Researcher: The target is a Rieske domain-containing protein from Bacillales: MNEILLGSKDQFTANPCEVELNGARFFLTEKDGVYSLLSSRCPHAGYGVELENGELECPLHGWTFEVHTGRCHNVPNAKLQCFEVIDREGMLFAQIVMA

The starting antibody Fv, with heavy (HC) and light (LC) chains each numbered sequentially, is: VH: QVQLVQSGAEVKKPGASVKVSCKAFGYTFTDYSMHWVRQAPGQGLEWVGWIIPGTGTTKYAQKFQGRVTMTRDTSISTAYMELSRLRSDDTAVYYCARADTESGFRLLDVWGQGTMVTVSS VL: DIQMTQSPSSVSASVGDRVTIACRASQDSRRFFNWYQQRPGKAPQLLIYAADKLQSGVPSRFSGSGSGTDFTLTINSLQPEDFATYYCQQYRFNRYTFGGGTKLEIK

The predicted pose of the binder on its target:
Amino acid sequence: MNEILLGSKDQFTANPCEVELNGARFFLTEKDGVYSLLSSRCPHAGYGVELENGELECPLHGWTFEVHTGRCHNVPNAKLQCFEVIDREGMLFAQIVMA
Amino acid sequence: QVQLVQSGAEVKKPGASVKVSCKAFGYTFTDYSMHWVRQAPGQGLEWVGWIIPGTGTTKYAQKFQGRVTMTRDTSISTAYMELSRLRSDDTAVYYCARADTESGFRLLDVWGQGTMVTVSS
Amino acid sequence: DIQMTQSPSSVSASVGDRVTIACRASQDSRRFFNWYQQRPGKAPQLLIYAADKLQSGVPSRFSGSGSGTDFTLTINSLQPEDFATYYCQQYRFNRYTFGGGTKLEIK
Repeated sequence: MNEILLGSKDQFTANPCEVELNGARFFLTEKDGVYSLLSSRCPHAGYGVELENGELECPLHGWTFEVHTGRCHNVPNAKLQCFEVIDREGMLFAQIVMA
Repeated sequence: QVQLVQSGAEVKKPGASVKVSCKAFGYTFTDYSMHWVRQAPGQGLEWVGWIIPGTGTTKYAQKFQGRVTMTRDTSISTAYMELSRLRSDDTAVYYCARADTESGFRLLDVWGQGTMVTVSS
Repeated sequence: DIQMTQSPSSVSASVGDRVTIACRASQDSRRFFNWYQQRPGKAPQLLIYAADKLQSGVPSRFSGSGSGTDFTLTINSLQPEDFATYYCQQYRFNRYTFGGGTKLEIK
């Protein structure tokens, strides 16, 4: 498990918001003080999920995803990969499992 | 054969509730979302909402929020739509329709036969 | 929600004619767009999905086109069984809206 510093939570003014780590896009999301990091990779065909008006939608087939869990609304067993985020005194760290 | 079979016609008074059922045959019920669409006599199609049978997650058209409840019983492959505080303009045929996921597109490929709900004094 | 403006609301045509039905979305719907046929007394049936893809079993005289906000359904060489009502439908952001319908009547 790799821990990656995302930054101070004060710098993330949108919820969800897009972040980039090592050339890959993710969505940082928060609910009730709990942060999570969602992969932008659509589980259907690997297409890049887009964030628009607070909603997550794959541009290929129109699958949408719940912004705090990554669970697909269209297919019950599909989800965006989700990584735990730890808040250490206002600094956010992603808990990313290396493949 | 993939088929959706709905419950029979209902006659209700204003203020009552109605619960329409939709039983699925010939496919894995929990793998597809189920939609409800209504059509008033002589009018067009109006989307009411959807349910994901595997999780019970729902989304309703804004017009019906607070009056509609969609549920399912996965043990008998049946979806339900309940509409409360009925008004005369809720008189319509109510359809269930499955959203296909095999092609990856969001399409309503199999429809039930429809259930006429009549709301009159 | 995205509004769908469907035109014409009705059309009279003869067997063998070519008919074009249009829908306009109030916002960009990409290609998240379908067409349905409804014969009198029957449930709607899918004709076209993803704007231009023909559903299995649908005759090739039906075709769809469009992307974004403007979409069309074309029926070449009308047959007697094509006299029905046609509906467009968009599903951007997993929210569904239908057009008002086009009733195709025999002239």

Modeller: All the structures and binding effects here are predicted, not measured.

Researcher: True or false: HC R106D with LC R30Y and N94G would outperform the starting template.

Modeller: False, it is predicted to underperform. In the template, LC R30 forms salt bridges with target E50 and E57, LC N94 hydrogen-bonds to target T64 and N74, and HC R106 rests against that N74. The design cannot be placed reliably, but losing positive charge plausibly suits this acidic site poorly.

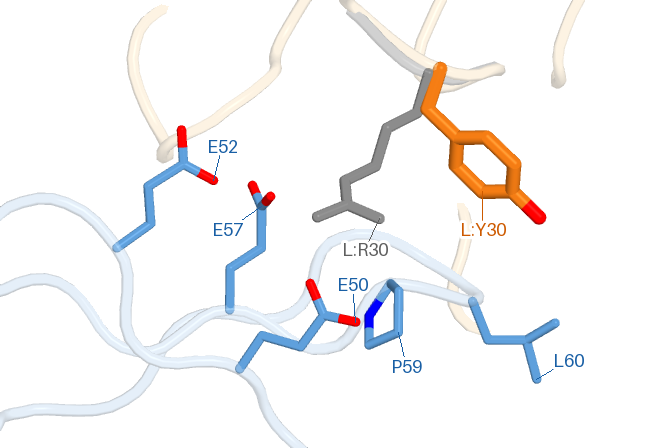
LC R30Y, overlaid on the template pose near target E50 and E57, with the old side chain gray, the new orange and target residues blue. Here and below, any dashes link polar atoms that lie close in one sampled model; the text counts only contacts that most of the models share.

Researcher: Where does HC R106S with LC R30K and F32K stand?

Modeller: Behind the template in predicted binding, with no dependable pose. The LC F32 ring lies across target E57 and P59 through G62. Lysine offers charge but no flat surface, which may matter against that loop.

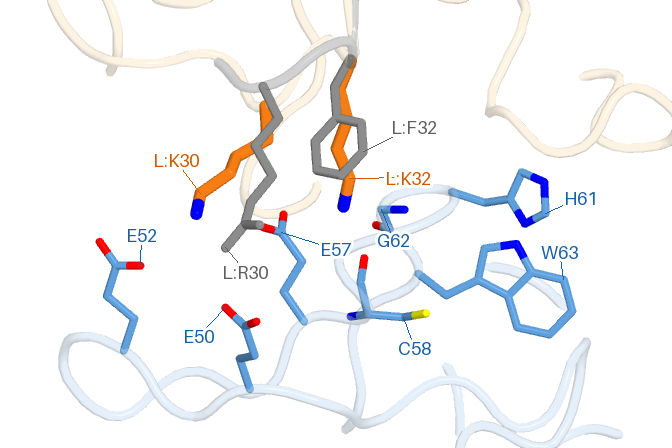
LC F32K and R30K, overlaid on the template pose near target E50, E57 and H61.

Researcher: How would you describe the impact of HC W50V and G104W with LC N94E?

Modeller: Strongly negative, the predictions say. HC W50 normally leans on target H73, and the HC G104 backbone hydrogen-bonds to target W63. The new pose is uncertain, but tryptophan may crowd that close approach, while LC E94 brings negative charge toward an acidic strand.

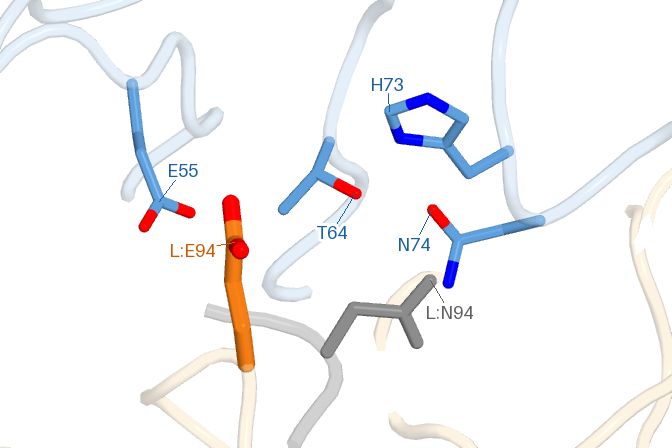
LC N94E, overlaid on the template pose near target E55, T64 and N74.

Researcher: Do HC S33L and G104L with LC F93N compromise binding?

Modeller: Yes, severely, as modelled. HC S33 has no stable contact to lose, but LC F93 covers target E52, E55 and E57. With no trustworthy pose, I can only suspect the loss of that ring and, again, bulk at HC 104.

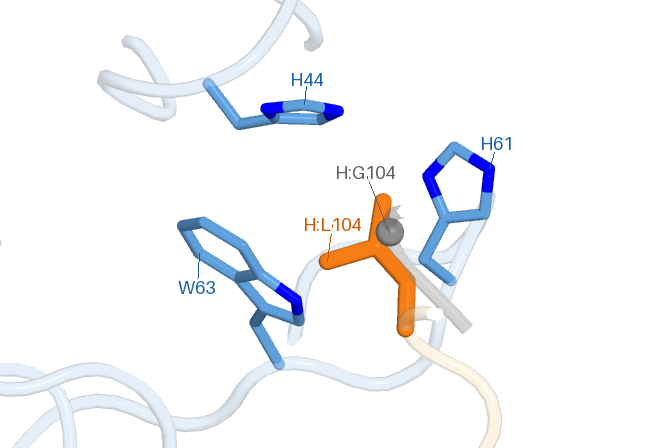
HC G104L with target H44, H61 and W63.

Researcher: True or false: HC D31H, W50N and R106L would beat the template.

Modeller: True, predicted binding improves, and this becomes the template. HC L106 keeps arginine's contact with target N74 and adds target W63, a natural partner for a hydrophobic side chain. LC Y91 gains a hydrogen bond to the target H61 backbone, although LC N94 loses its bond to target T64. HC N50 gives up target H73, and HC 31 still only grazes target P76. No single change can take the credit.

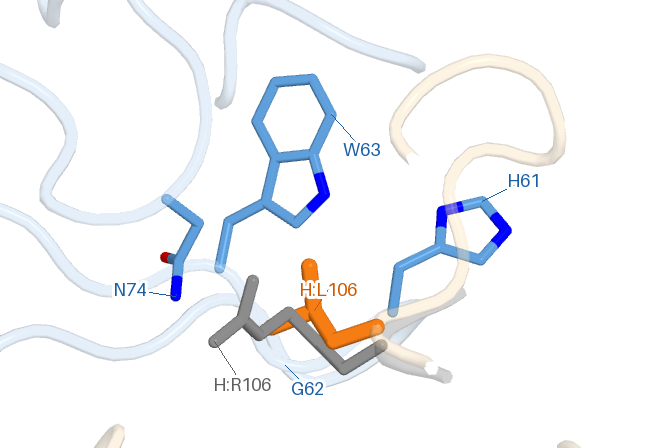
HC R106L with target W63 and N74.

Researcher: Where do HC H31I and Y32H with LC F93L leave us?

Modeller: Level in predicted binding, so the template stays. The HC positions remain peripheral. LC L93 covers less of the acidic strand than phenylalanine but keeps its packing and backbone hydrogen bond with target E57, suggesting that the ring is dispensable.

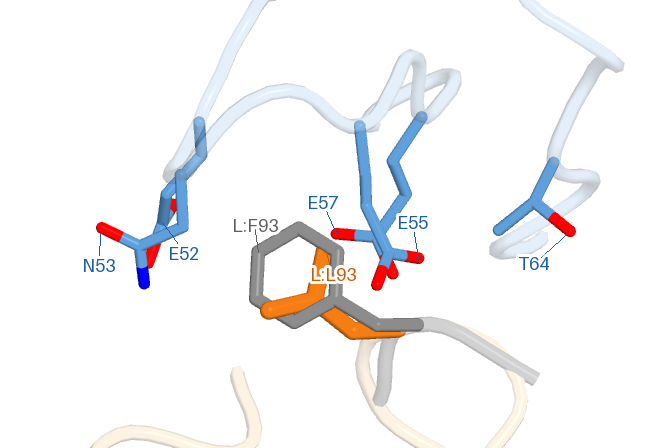
LC F93L with target E52, E55 and E57.

Researcher: What is the impact of HC S33N and L106I with LC F93G?

Modeller: Negligible, by prediction, and the template stands. Where serine brushes target N74, HC N33 hydrogen-bonds to the backbone of target H73 and N74 and meets P76. HC I106 keeps leucine's partners. LC G93 retains the backbone bond but loses all side-chain packing, so gains and losses may cancel.

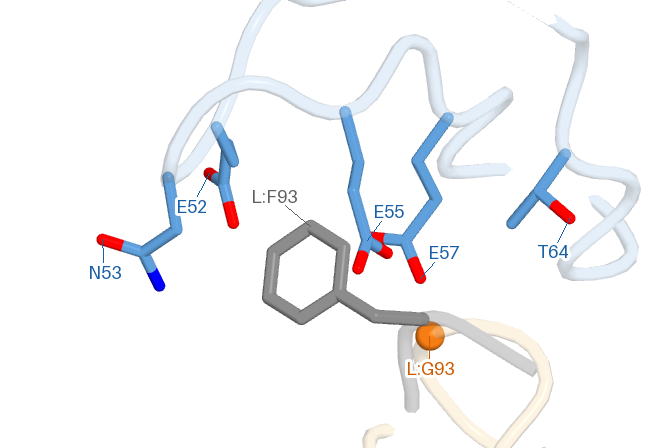
LC F93G with target E52, E55 and E57.

Researcher: Do HC H31I, I52Q and T57I compromise binding?

Modeller: No, they are a predicted improvement and enter the template. HC 52 shifts from target H73 and P76 to N74, V75 and P76. HC I31 skims that same stretch, and HC I57 newly brushes target E66, C72 and H73. HC S33 also gains a hydrogen bond to the target N74 backbone. Together, the changes seem to fit this loop more closely.

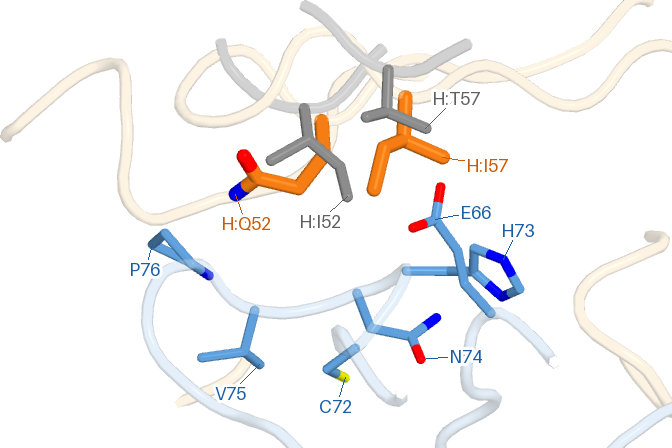
HC I52Q and T57I with target E66 and C72 through P76.

Researcher: True or false: HC S33N with LC F32L and F93N would outperform this template.

Modeller: False, it is expected to bind far worse. LC L32 keeps target H61 and G62 but loses E57, P59 and L60. LC N93 trades packing for hydrogen bonds to target E52, N53 and E57, and HC N33 adds one to the target H73 backbone. Such bonds compete with water and may not repay the lost packing.

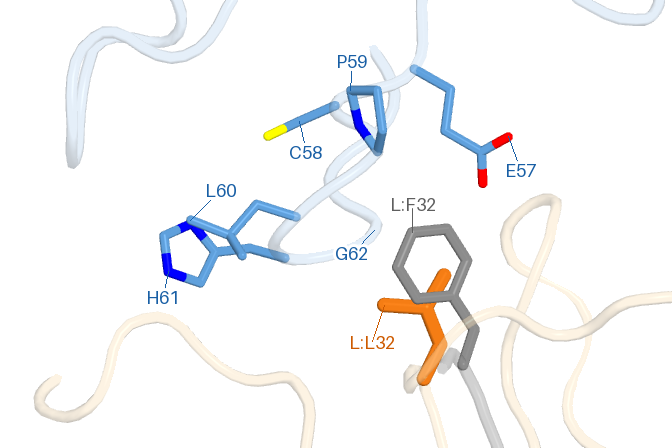
LC F32L with target E57 through G62.

Researcher: Where does a design with HC T55W and L106H plus LC F93N stand?

Modeller: Far behind the template, as computed. HC W55 keeps target R71 and P76, adding N77 and hydrogen bonds to the C72 and V75 backbone. HC H106 bonds to target G62 and N74 but leaves W63, while LC N93 keeps only its backbone bond. Every design with LC F93N fares badly, though none isolates it.

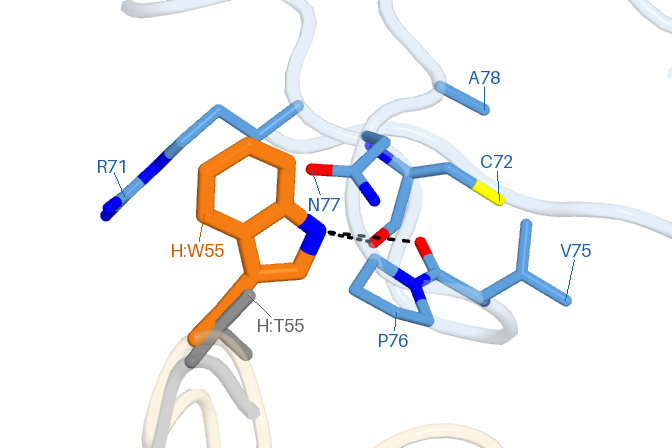
HC T55W with target R71, C72, V75, P76 and N77.

Researcher: How would you describe the effect of HC I57V with LC F32L and N94G?

Modeller: Most likely negligible for predicted binding, so the template is kept. HC 57 remains marginal, LC G94 loosens the contact with target T64, and LC L32 again reaches only target H61 and G62. That leucine is tolerated here, so it probably does not explain the earlier large drop alone.

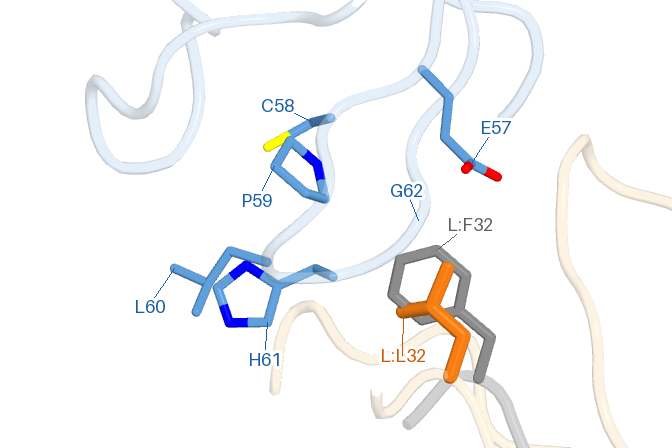
LC F32L beside target P59, L60, H61 and G62.

Researcher: Do HC S33N and L106I with LC F93L compromise binding?

Modeller: No, modelled binding improves, making this the template. HC N33 bonds to the backbone of target H73 as well as N74, and rests on P76. HC Q52 gains a bond to the target C72 backbone, and LC Y96 one to target N74. HC I106 keeps target N74 but loses W63. Unlike glycine, LC L93 preserves packing on target E52, E55 and E57. That may be why the same HC changes only tie alongside LC F93G, although the templates also differ.

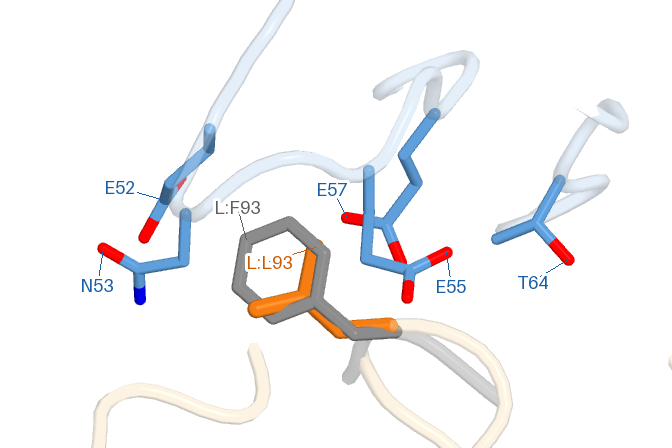
LC F93L beside target E52, E55 and E57.

Researcher: True or false: HC N33S and Q52I with LC L93F would do better.

Modeller: False, predicted binding is far weaker. These reversions remove the hydrogen bonds from HC 33 and 52 to the backbone of target C72, H73 and N74, while LC F93 has the same partners as leucine. That points to the two amides, without separating them.

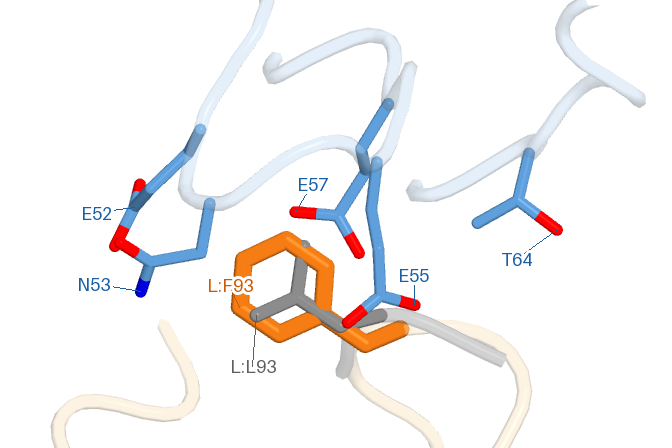
LC L93F with target E52, E55 and E57.

Researcher: Where do HC Q52Y, I57G and F105Q stand against the template?

Modeller: Far behind, by prediction. HC Y52 keeps target P76 but loses the C72 bond, and HC G57 gives up isoleucine's contact with target R71. HC Q105 still meets target H61 and adds a hydrogen bond, but LC Y91 loses its bond there, as does HC N33 with target N74. The disrupted backbone bonding may outweigh the gains.

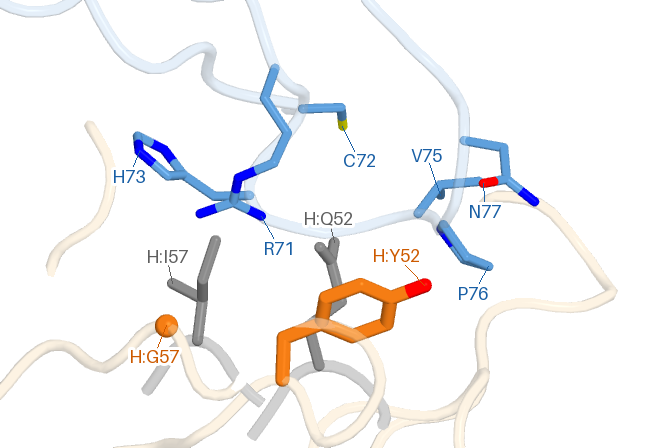
HC Q52Y and I57G with target R71, C72 and P76.

Researcher: What impact does HC F105W with LC L93F and N94G have?

Modeller: A strongly negative one, as modelled. HC 105 still sits against target H61. LC F93 keeps its packing but loses the backbone bond to target E57, and LC G94 lets go of target T64 and H73. Both LC residues are tolerated together in an earlier design, so the cost may depend on their surroundings or on the tryptophan.

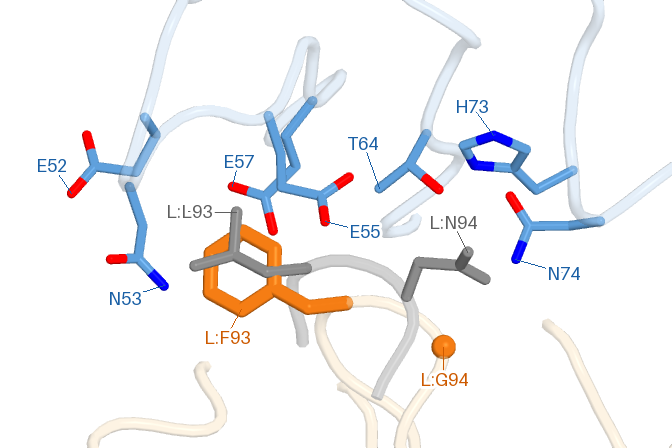
LC L93F and N94G with target E57, T64 and H73.

Researcher: Do HC N33P and S103T with LC R30K compromise binding?

Modeller: Yes, predicted binding falls sharply, and the antibody sits differently. HC P33 leaves target H73, N74 and P76 for Y47, and HC T103 moves from near target H61 to G23, A24 and R25. LC K30 pairs with target E18 and E52 instead of E50. Proline cannot donate asparagine's hydrogen bonds, which may help unseat the original pose.

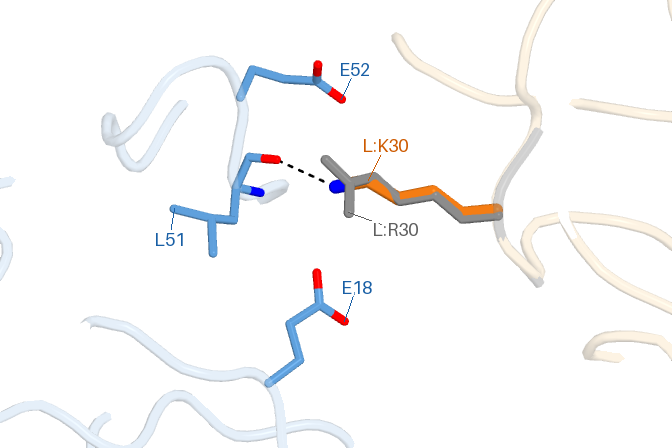
LC R30K near target E18, L51 and E52, with the old binder overlaid on the new pose.

Researcher: True or false: HC I31W and N33L with LC N94A would outperform the template.

Modeller: False, it is computed to fall far short. HC W31, like isoleucine, hardly reaches target P76, and LC A94 keeps target T64 but loses H73. HC L33 lies against target N74 through P76 without asparagine's bonds to the backbone, suggesting that filling this space is not enough.

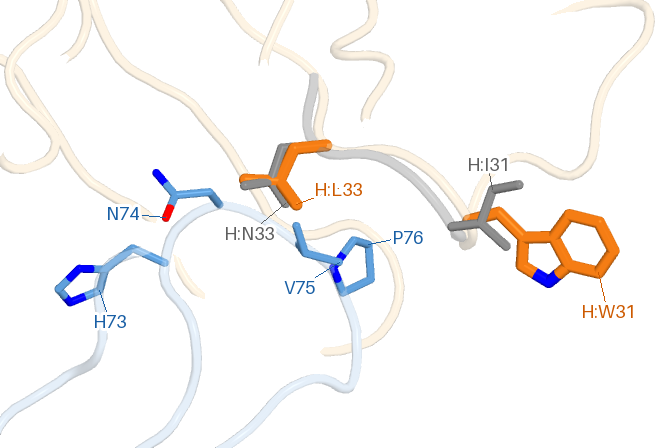
HC N33L and I31W with target H73 through P76.

Researcher: Where does HC T101W with LC F32N and Y91T stand?

Modeller: Behind the template in predicted binding. HC W101 simply keeps threonine's contact with target V75. LC N32 only skims target H61 and G62, and LC T91 loses tyrosine's hold on both. The LC R30 salt bridge to target E50 and the LC L93 backbone bond also disappear, so the two rings may help seat their neighbours.

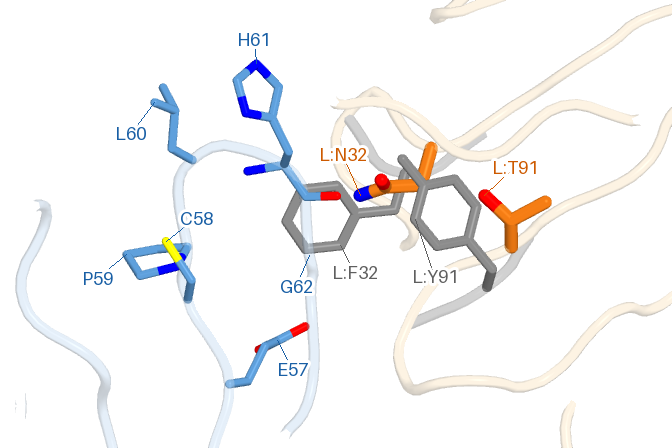
LC F32N and Y91T with target E57 through G62.

Researcher: Which design is best overall?

Modeller: The one carrying HC D31I, S33N, W50N, I52Q, T57I and R106I with LC F93L. It has a confidently modelled interface and is predicted to bind far better than the start: VH: QVQLVQSGAEVKKPGASVKVSCKAFGYTFTIYNMHWVRQAPGQGLEWVGNIQPGTGITKYAQKFQGRVTMTRDTSISTAYMELSRLRSDDTAVYYCARADTESGFILLDVWGQGTMVTVSS VL: DIQMTQSPSSVSASVGDRVTIACRASQDSRRFFNWYQQRPGKAPQLLIYAADKLQSGVPSRFSGSGSGTDFTLTINSLQPEDFATYYCQQYRLNRYTFGGGTKLEIK

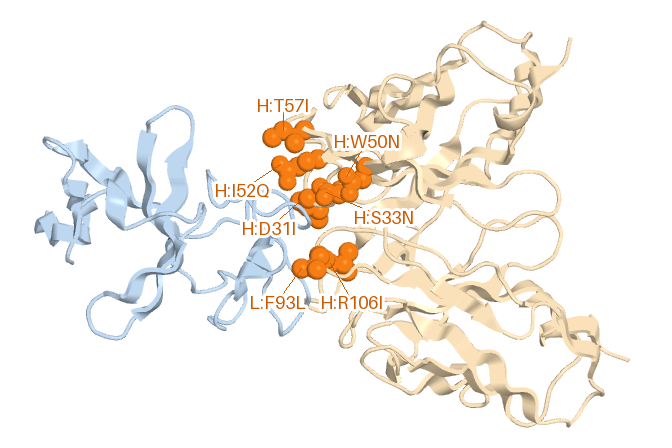
The whole final complex, with the target pale blue, the binder pale orange and side chains that differ from the start as orange spheres.

Researcher: What does this target want from a binder?

Modeller: The changes come in groups, so individual preferences are inferred. Along target R71 through P76, the predictions favor amides at HC 33 and 52 that hydrogen-bond to the backbone, supported by aliphatic side chains at HC 57 and 106, with LC N94 and Y96 alongside. Around target P59 through W63, they favor keeping the rings of LC F32, LC Y91 and HC F105, and glycine at HC 104. At target E50, E52, E55 and E57, they favor arginines at LC 30 and 92, plus a hydrophobic LC 93, such as leucine, whose backbone bonds to target E57.

They count against designs with bulk at HC 104, leucine or proline at HC 33, asparagine at LC 93, polar replacements for LC F32, or added negative charge at HC 106 or LC 94. Extra hydrogen bonds appear to help most when the surrounding packing survives.